# Mutating a minibinder against RsmD

The target is the 16S rRNA (guanine(966)-N(2))-methyltransferase RsmD from Betaproteobacteria.

Target sequence: MKTRTPKSFNATPVKPVAEKRHKGAGEVRIIGGEWRRTKLPVALKPGLRPTPDRVRETLFNWLGQSLLGWRCVDPFAGTGALGFEAASRGAAHVQVCELDPALVAQLSTQVNRLKATNVHVLRTDGVACLRQLSESSVDLIFIDPPFDGALFEPSLLAAGKAVKADGYVYLEAPLAWTDEQLEPMGLSLYRHLKAGAVHAHLLRRIA

Starting sequence of the 76-residue binder: DEELIKELFELAKKLFELEEEGNFEEFKKEFDKYIKVFEKVSDKDGEDYKILKEYLYYFYYYYRYKEFLQEQKEEQ

The two are predicted to dock like this:
């Protein structure tokens, strides 16, 4: 049986690229809305890889540029690129969740700096964040979980219950999700883009 | 699936080598191939599938990190 990989494959969960984070911080900019061109700091470490600019541009084109009055949830916020973009474009309420206390502090600093009264930071697990949402209560949910992909199914299942009938779920993943895979979550594919390694999906609730 | 699993382990070995060499242009091509083969695997409950899925996400986040670094250089 040839199922066993060499030790090096199994022992290398996150490559040393993150060990160079001492070189300083990167940045990502808000593209549109009230805070356009504002830069958000990004720590150069494992798991912190913001949505590419062109993908974020495309997503908000699909959504119509303005999210005036929307309730949005970013359960795996990281640097907050998606959540702050939604807030900049007029969302009435954006819940950002993050488990890492340094990232929570960074998010809170940006809320204070931008006087973003429509952005609410909560230190919690992203799946727990989603599961606490009232059924059919959210206009837009961002699903970009970190790590090894174990969080996609539980996140999508929770998002499918929480999103409004006319709302959207954004999914960012290394594999294209099909309607067949999404159906158990109560979701269907509306828009899709492949950009580099990223498959960006805009999903709707099944009617 | 035995042939697909075997091919994926060969591709994973090459991807780890390309990462170590810093050859990101070839890494991107081989990652696309890895994805295409991975999508064909039907037995999603096997131990090998789980290992190869972990490798898939490792390569994915590496790829995204390298692209992010390129974006930072372009912003100069």
């Amino acid at each position: 049986m040839k199922t066993r990989t060499p030790k090096s494959f199994n022992a290398t969960p996150v490559k040393p690229v993150a060990e160079k984070r001492h070189k300083g911080a990167g940045e990502v900019r808000i593209i549109g809305g009230e805070w356009r061109r504002t830069k958000l700091p990004v720590a150069l470490k494992p798991g912190l890889r913001p949505t590419p600019d062109r993908v974020r541009e495309t997503l908000f084109n699909w959504l119509g540029q303005s999210l005036l009055g929307w309730r949005c949830v970013d359960p795996f916020a990281g640097t907050g690129a998606l959540g702050f973009e939604a807030a900049s474009r007029g969302a009435a309420h954006v819940q950002v969740c993050e488990l890492d206390p340094a990232l929570v502090a960074q998010l809170s600093t940006q809320v204070n700096r931008l006087k973003a009264t429509n952005v609410h930071v909560l230190r919690t697990d992203g799946v727990a964040c989603l599961r606490q949402l009232s059924e059919s209560s959210v206009d837009l949910i961002f699903i970009d979980p970190p790590f090894d992909g174990a969080l996609f199914e539980p996140s999508l299942l929770a998002a499918g219950k929480a999103v409004k009938a006319d709302g959207y779920v954004y999914l960012e993943a290394p594999l294209a999700w099909t309607d067949e895979q999404l159906e158990p979550m109560g979701l269907s594919l509306y828009r899709h883009l492949k950009a580099g390694a990223v498959h960006a999906h805009l999903l709707r609730r099944i009617a | 699936d035995e042939e697909l699993i075997k091919e994926l382990f060969e591709l994973a070995k090459k991807l780890f080598e390309l990462e170590e060499e810093g050859n990101f242009e070839e890494f991107k091509k081989e990652f696309d191939k890895y994805i295409k083969v991975f999508e064909k695997v039907s037995d999603k409950d096997g131990e090998d599938y789980k290992i190869l899925k972990e490798y898939l996400y490792y390569f994915y986040y590496y790829y995204r990190y390298k692209e992010f670094l390129q974006e930072q250089k372009e912003e100069q």

All structures and outcomes here are computed, with a model's assessment of the interface standing in for any experiment.

## L56Y, Y58H, Y63F, E75D

How do these helix 3 mutations compare with the starting binder, our first reference?

Prediction: The mutant ranks worse. Y56 adds a hydrogen bond to the backbone of target P174, but F63 loses target G196, and binder I35 and E39 leave target L175. These losses may outweigh the new bond.

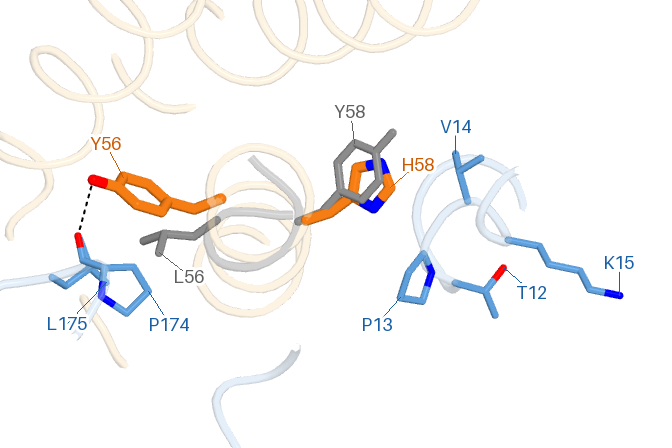
L56Y and Y58H near target V14, K15, P174 and L175, with old side chains gray, new ones orange and target residues blue. These views use one predicted model apiece and draw its polar contacts as dashes; the text goes by what most predictions agree on, which may be fewer bonds.

## I35A, E39Q, E71S

What happens with two mutations in helix 2 and one in helix 3?

Prediction: The modelled interaction gets stronger, and this mutant becomes the reference. A35 only grazes target L175, while Q39 keeps that contact and hydrogen-bonds to the backbone of target A176. S71 removes a negative charge near target D53. The added bond and reduced repulsion could both help.

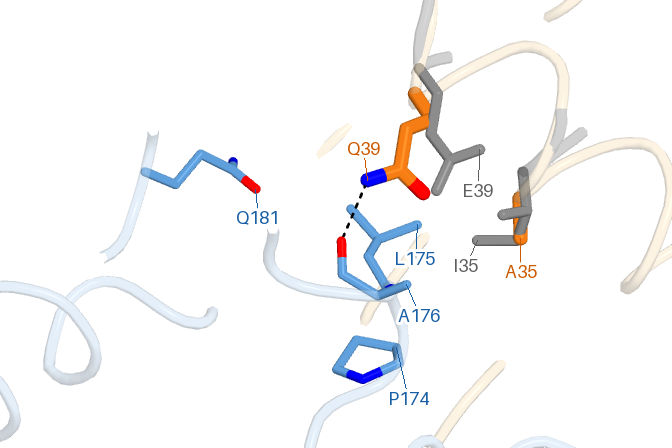
E39Q and I35A beside target P174, L175, A176 and Q181.

## D32I, L56K, R64E

How does the binder respond to three changes in charge?

Prediction: It ranks far worse, and the model cannot place it reliably. In the reference, binder D32 pairs with target K194, L56 rests against target P174 and L175, and R64 forms salt bridges with target D144 and E172. Glutamate at 64 would probably repel those acids.

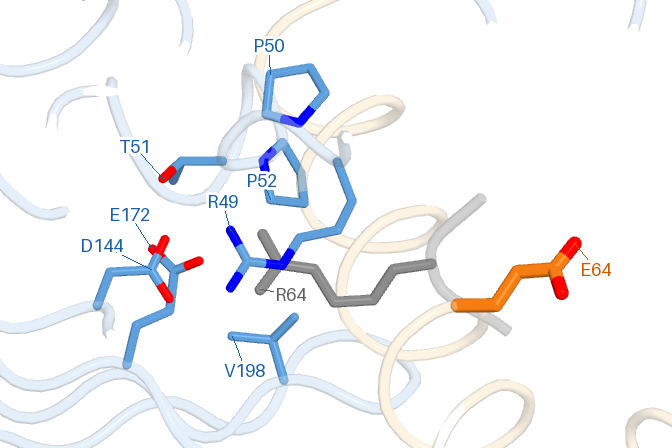
R64E overlaid on the reference pose, near target R49, D144 and E172.

## E17N, F38L, L69I

What follows from one mutation in each helix?

Prediction: The combination is predicted to be neutral. L38 has less contact with target L175 than phenylalanine did, I69 loses target H22 and L44, and position 17 stays off the interface. The weakened contacts seem dispensable here.

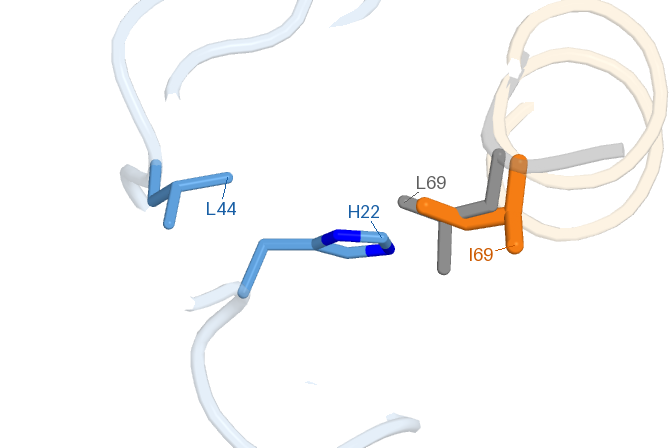
L69I with target H22 and L44.

## Y60L, Y65W, Q72Y, K73S

Does it matter where helix 3 carries its aromatic rings?

Prediction: This mutant is far inferior by the score, with no dependable placement. Binder Y60 had nestled among target A173, P174, A197 and V198, a nonpolar patch that leucine may fill poorly. Binder Y65's contacts with target L44–P46 and Q72's hydrogen bond to the target E27 backbone are also at stake.

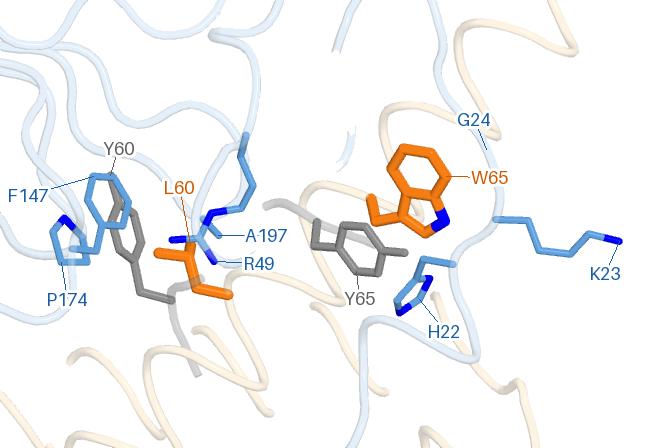
Y60L and Y65W, with target residues including R49, F147, P174 and A197.

## Y61M, Y63L, Y65A

What if three helix 3 tyrosines become nonaromatic?

Prediction: The modelled interaction gets much weaker, and the binder's position becomes uncertain. Binder Y61 had lain against target R49, P146 and F147 and hydrogen-bonded to the P145 and F147 backbones, which methionine cannot do in the same way. Binder Y63 and Y65 also touched the target, so the cause may be shared.

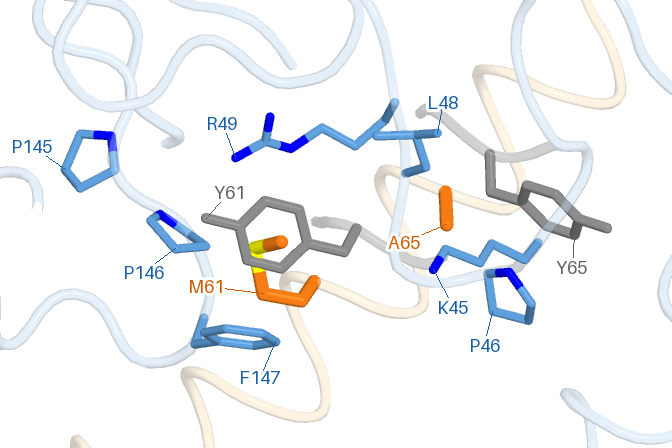
Y61M and Y65A overlaid on the reference pose, near target K45, R49 and F147.

## F16Y, E19D, I51L, R64P

How does proline at 64 fare alongside three conservative mutations?

Prediction: The set is predicted to be strongly deleterious, leaving no trustworthy complex. Proline cannot reproduce binder R64's salt bridges or its hydrogen bonds to the backbone of target R49 and P50, and it may distort helix 3. That makes it the likeliest cause.

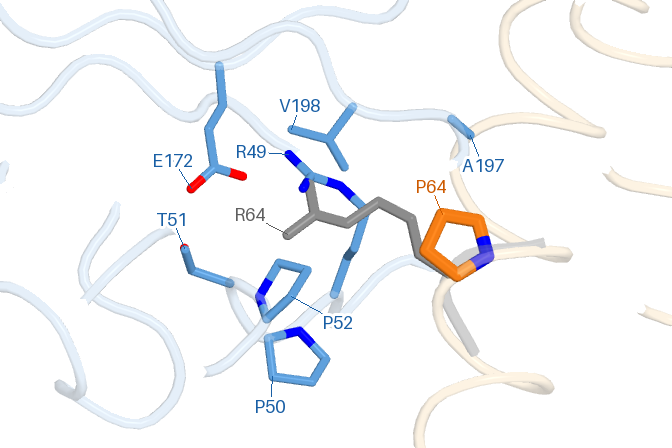
R64P among target R49, P50, E172 and V198.

## E20Q, F38L, K53L, Y60I

What comes of these mutations across all three helices?

Prediction: The mutant ranks far worse. The binder settles differently, with I60 reaching target F147 but losing A173 and V198. L38 leaves target L175, and binder Y57 and Y61 also shed contacts. Since F38L was tolerated earlier, the missing ring at 60 is the stronger suspect.

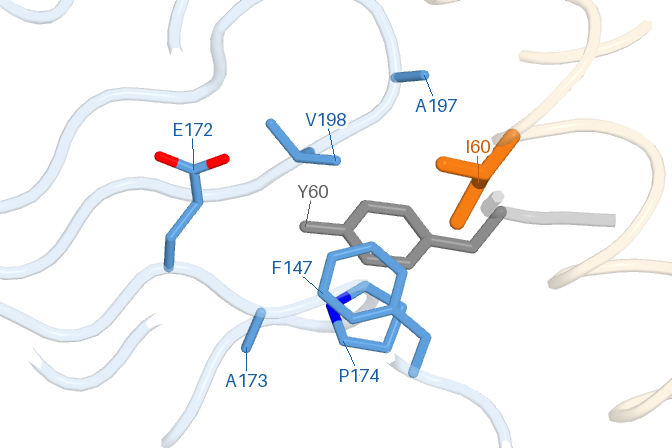
Y60I with target F147, A173, P174, A197 and V198.

## Y60Q, Q72S

What do two smaller polar side chains do in helix 3?

Prediction: They leave the binder far inferior by the score, without a credible docking position. Glutamine is probably a poor match for the nonpolar patch around target P174, and serine may be too short to keep binder Q72's bond to target E27.

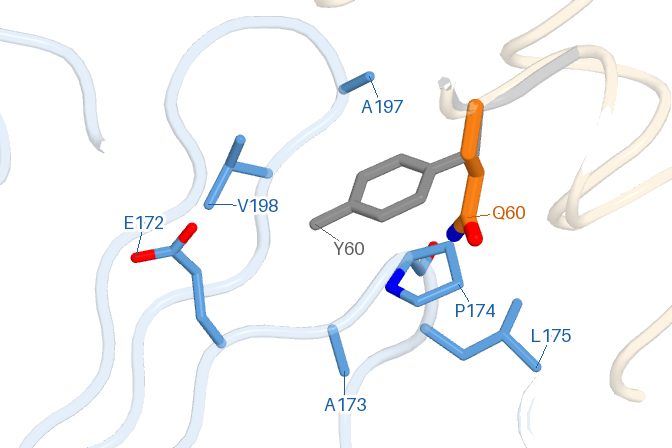
Y60Q overlaid on the reference pose, near target A173, P174, A197 and V198.

## F16V, Y55F, L56A

What is the effect of trimming three side chains?

Prediction: The modelled interaction weakens greatly, and no reliable arrangement emerges. Binder F16 and Y55 had both touched target F9, with Y55 also hydrogen-bonding to its backbone. Phenylalanine lacks the hydroxyl for such a bond, and A56 offers target P174 and L175 less surface. Any of these losses could matter.

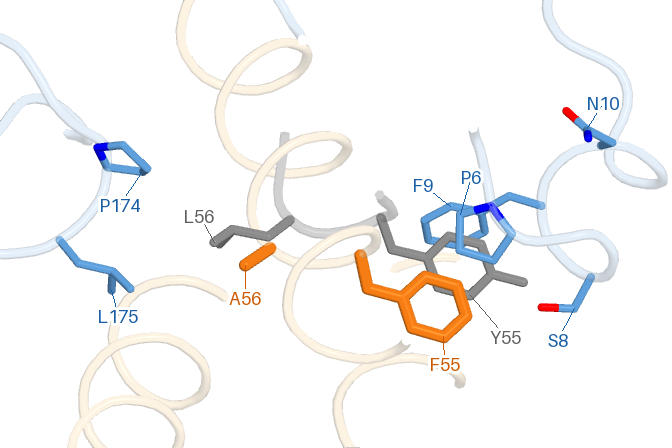
Y55F and L56A with target F9, P174 and L175.

## F31Y, I51L

How do conservative mutations in helices 2 and 3 compare?

Prediction: This mutant ranks better and is the new reference. Y31 touches target A197 just as phenylalanine did, and position 51 stays off the interface. The binder repositions, losing its F16 contact with target F9 and its Q39 bond to target A176. The contacts do not explain the gain.

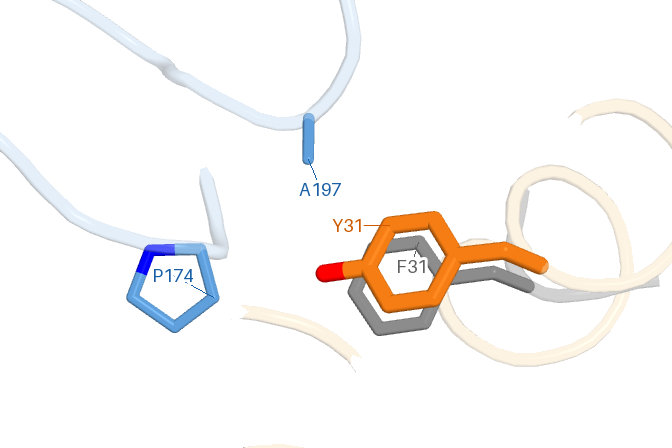
F31Y beside target P174 and A197.

## Y31W, F38Y

What happens with larger aromatics in helix 2?

Prediction: The ranking is essentially unchanged, so the reference stays. W31 reaches target P174 as well as A197, and Y38 still meets target L175. There appears to be room for extra bulk, but little reward.

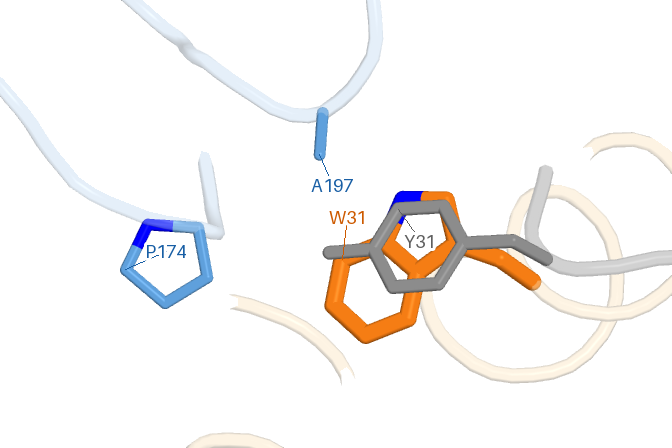
Y31W beside target P174 and A197.

## E10T, E54Q, Y63F

What if the binder gives up two acids and a hydroxyl?

Prediction: The effect is predicted to be neutral, although the binder moves. Positions 10 and 54 make no lasting target contact, and F63 keeps target G196 and A197. The hydroxyl at 63 therefore seems unnecessary here.

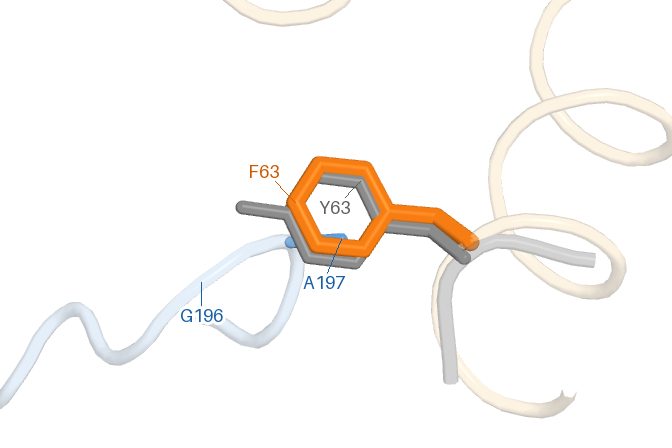
Y63F against target G196 and A197.

## L56K, Y60M, Y62L, R64A

How do these four helix 3 mutations fare?

Prediction: The mutant ranks far worse, and its placement is unresolved. Alanine removes binder R64's salt bridges, methionine replaces the ring against target P174, and K56 brings charge to a nonpolar contact. This fits earlier losses involving these positions without separating their effects.

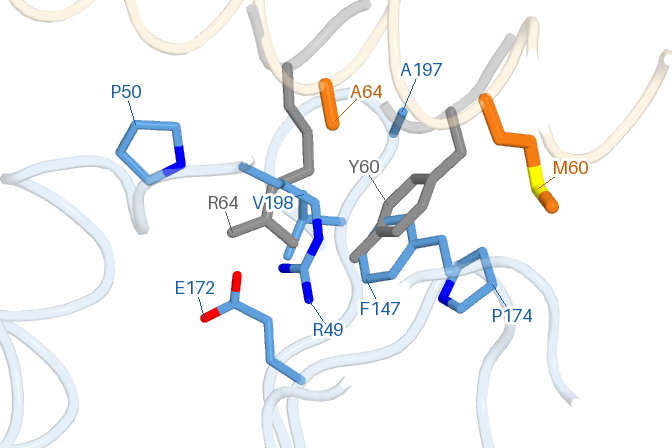
Y60M and R64A near target R49, E172, P174 and A197.

## S42Q, D45K, Y65E, E67D

What follows from two mutations in the loop before helix 3 and two within that helix?

Prediction: They are predicted to be beneficial and are carried into the reference. Q42 touches target L175 and hydrogen-bonds to target Q181, contacts that serine lacked. As the binder adjusts, its Q39 regains the bond to target A176. E65 gives up target K45, binder K45 makes no stable contact, and D67 only brushes target G196. Glutamine's reach plausibly helps, and tyrosine at 65 appears dispensable.

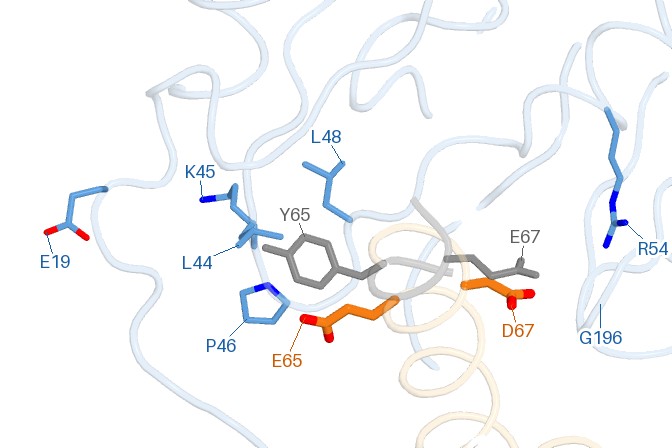
Y65E and E67D near target K45, R54 and G196.

## E54Y, Y57V, Y60M

What if helix 3 gains one tyrosine and loses two?

Prediction: The modelled interaction gets far weaker, with no convincing bound position. Binder Y57 had spanned target F147–G149, F152 and P174, a surface probably too broad for valine. The ring at 60 goes too, and Y54 occupies a position that had no lasting contact.

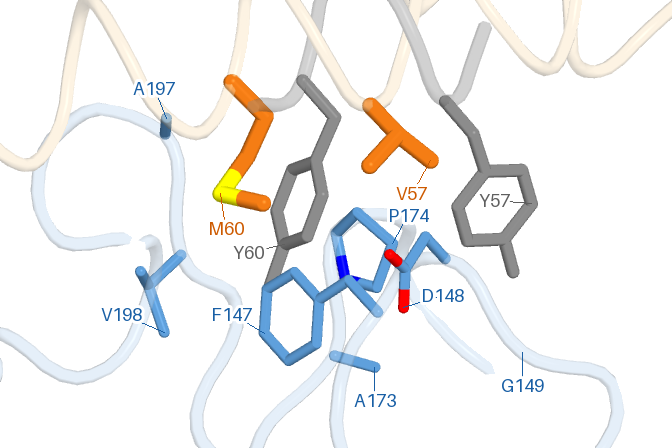
Y57V and Y60M near target F147, D148, P174 and A197.

## What the target asks of a binder

The best design is the last reference, which ranks far better than the start. It carries F31Y, I35A, E39Q, S42Q, D45K, I51L, Y65E, E67D and E71S.

Final sequence: DEELIKELFELAKKLFELEEEGNFEEFKKEYDKYAKVFQKVQDKKGEDYKLLKEYLYYFYYYYREKDFLQSQKEEQ

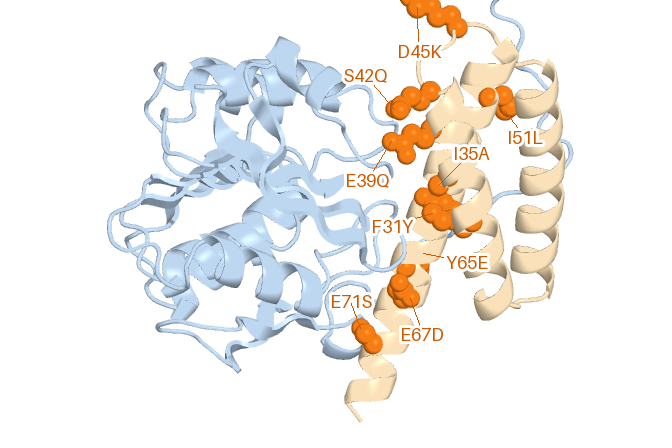
The final complex, with the target pale blue, the binder pale orange and side chains that differ from the start as orange spheres.

The predictions favor keeping the core of binder helix 3: tyrosines at 57, 60 and 61 against the target surface around F147, P174 and R49, leucine at 56 against target L175, and arginine at 64 paired with target E172. Evidence is strongest for Y60 and R64, where every replacement accompanied a large drop, though always alongside other mutations.

Around that core, the predictions favor binder glutamines at 39 and 42, which hydrogen-bond to target A176 and Q181, and a small neutral residue at 71 in place of an acid near target D53. Binder positions 31, 38 and 63 accept more than one aromatic, and 65 needs none. Avoid shrinking the core tyrosines, putting charge at 56 or giving up the arginine at 64.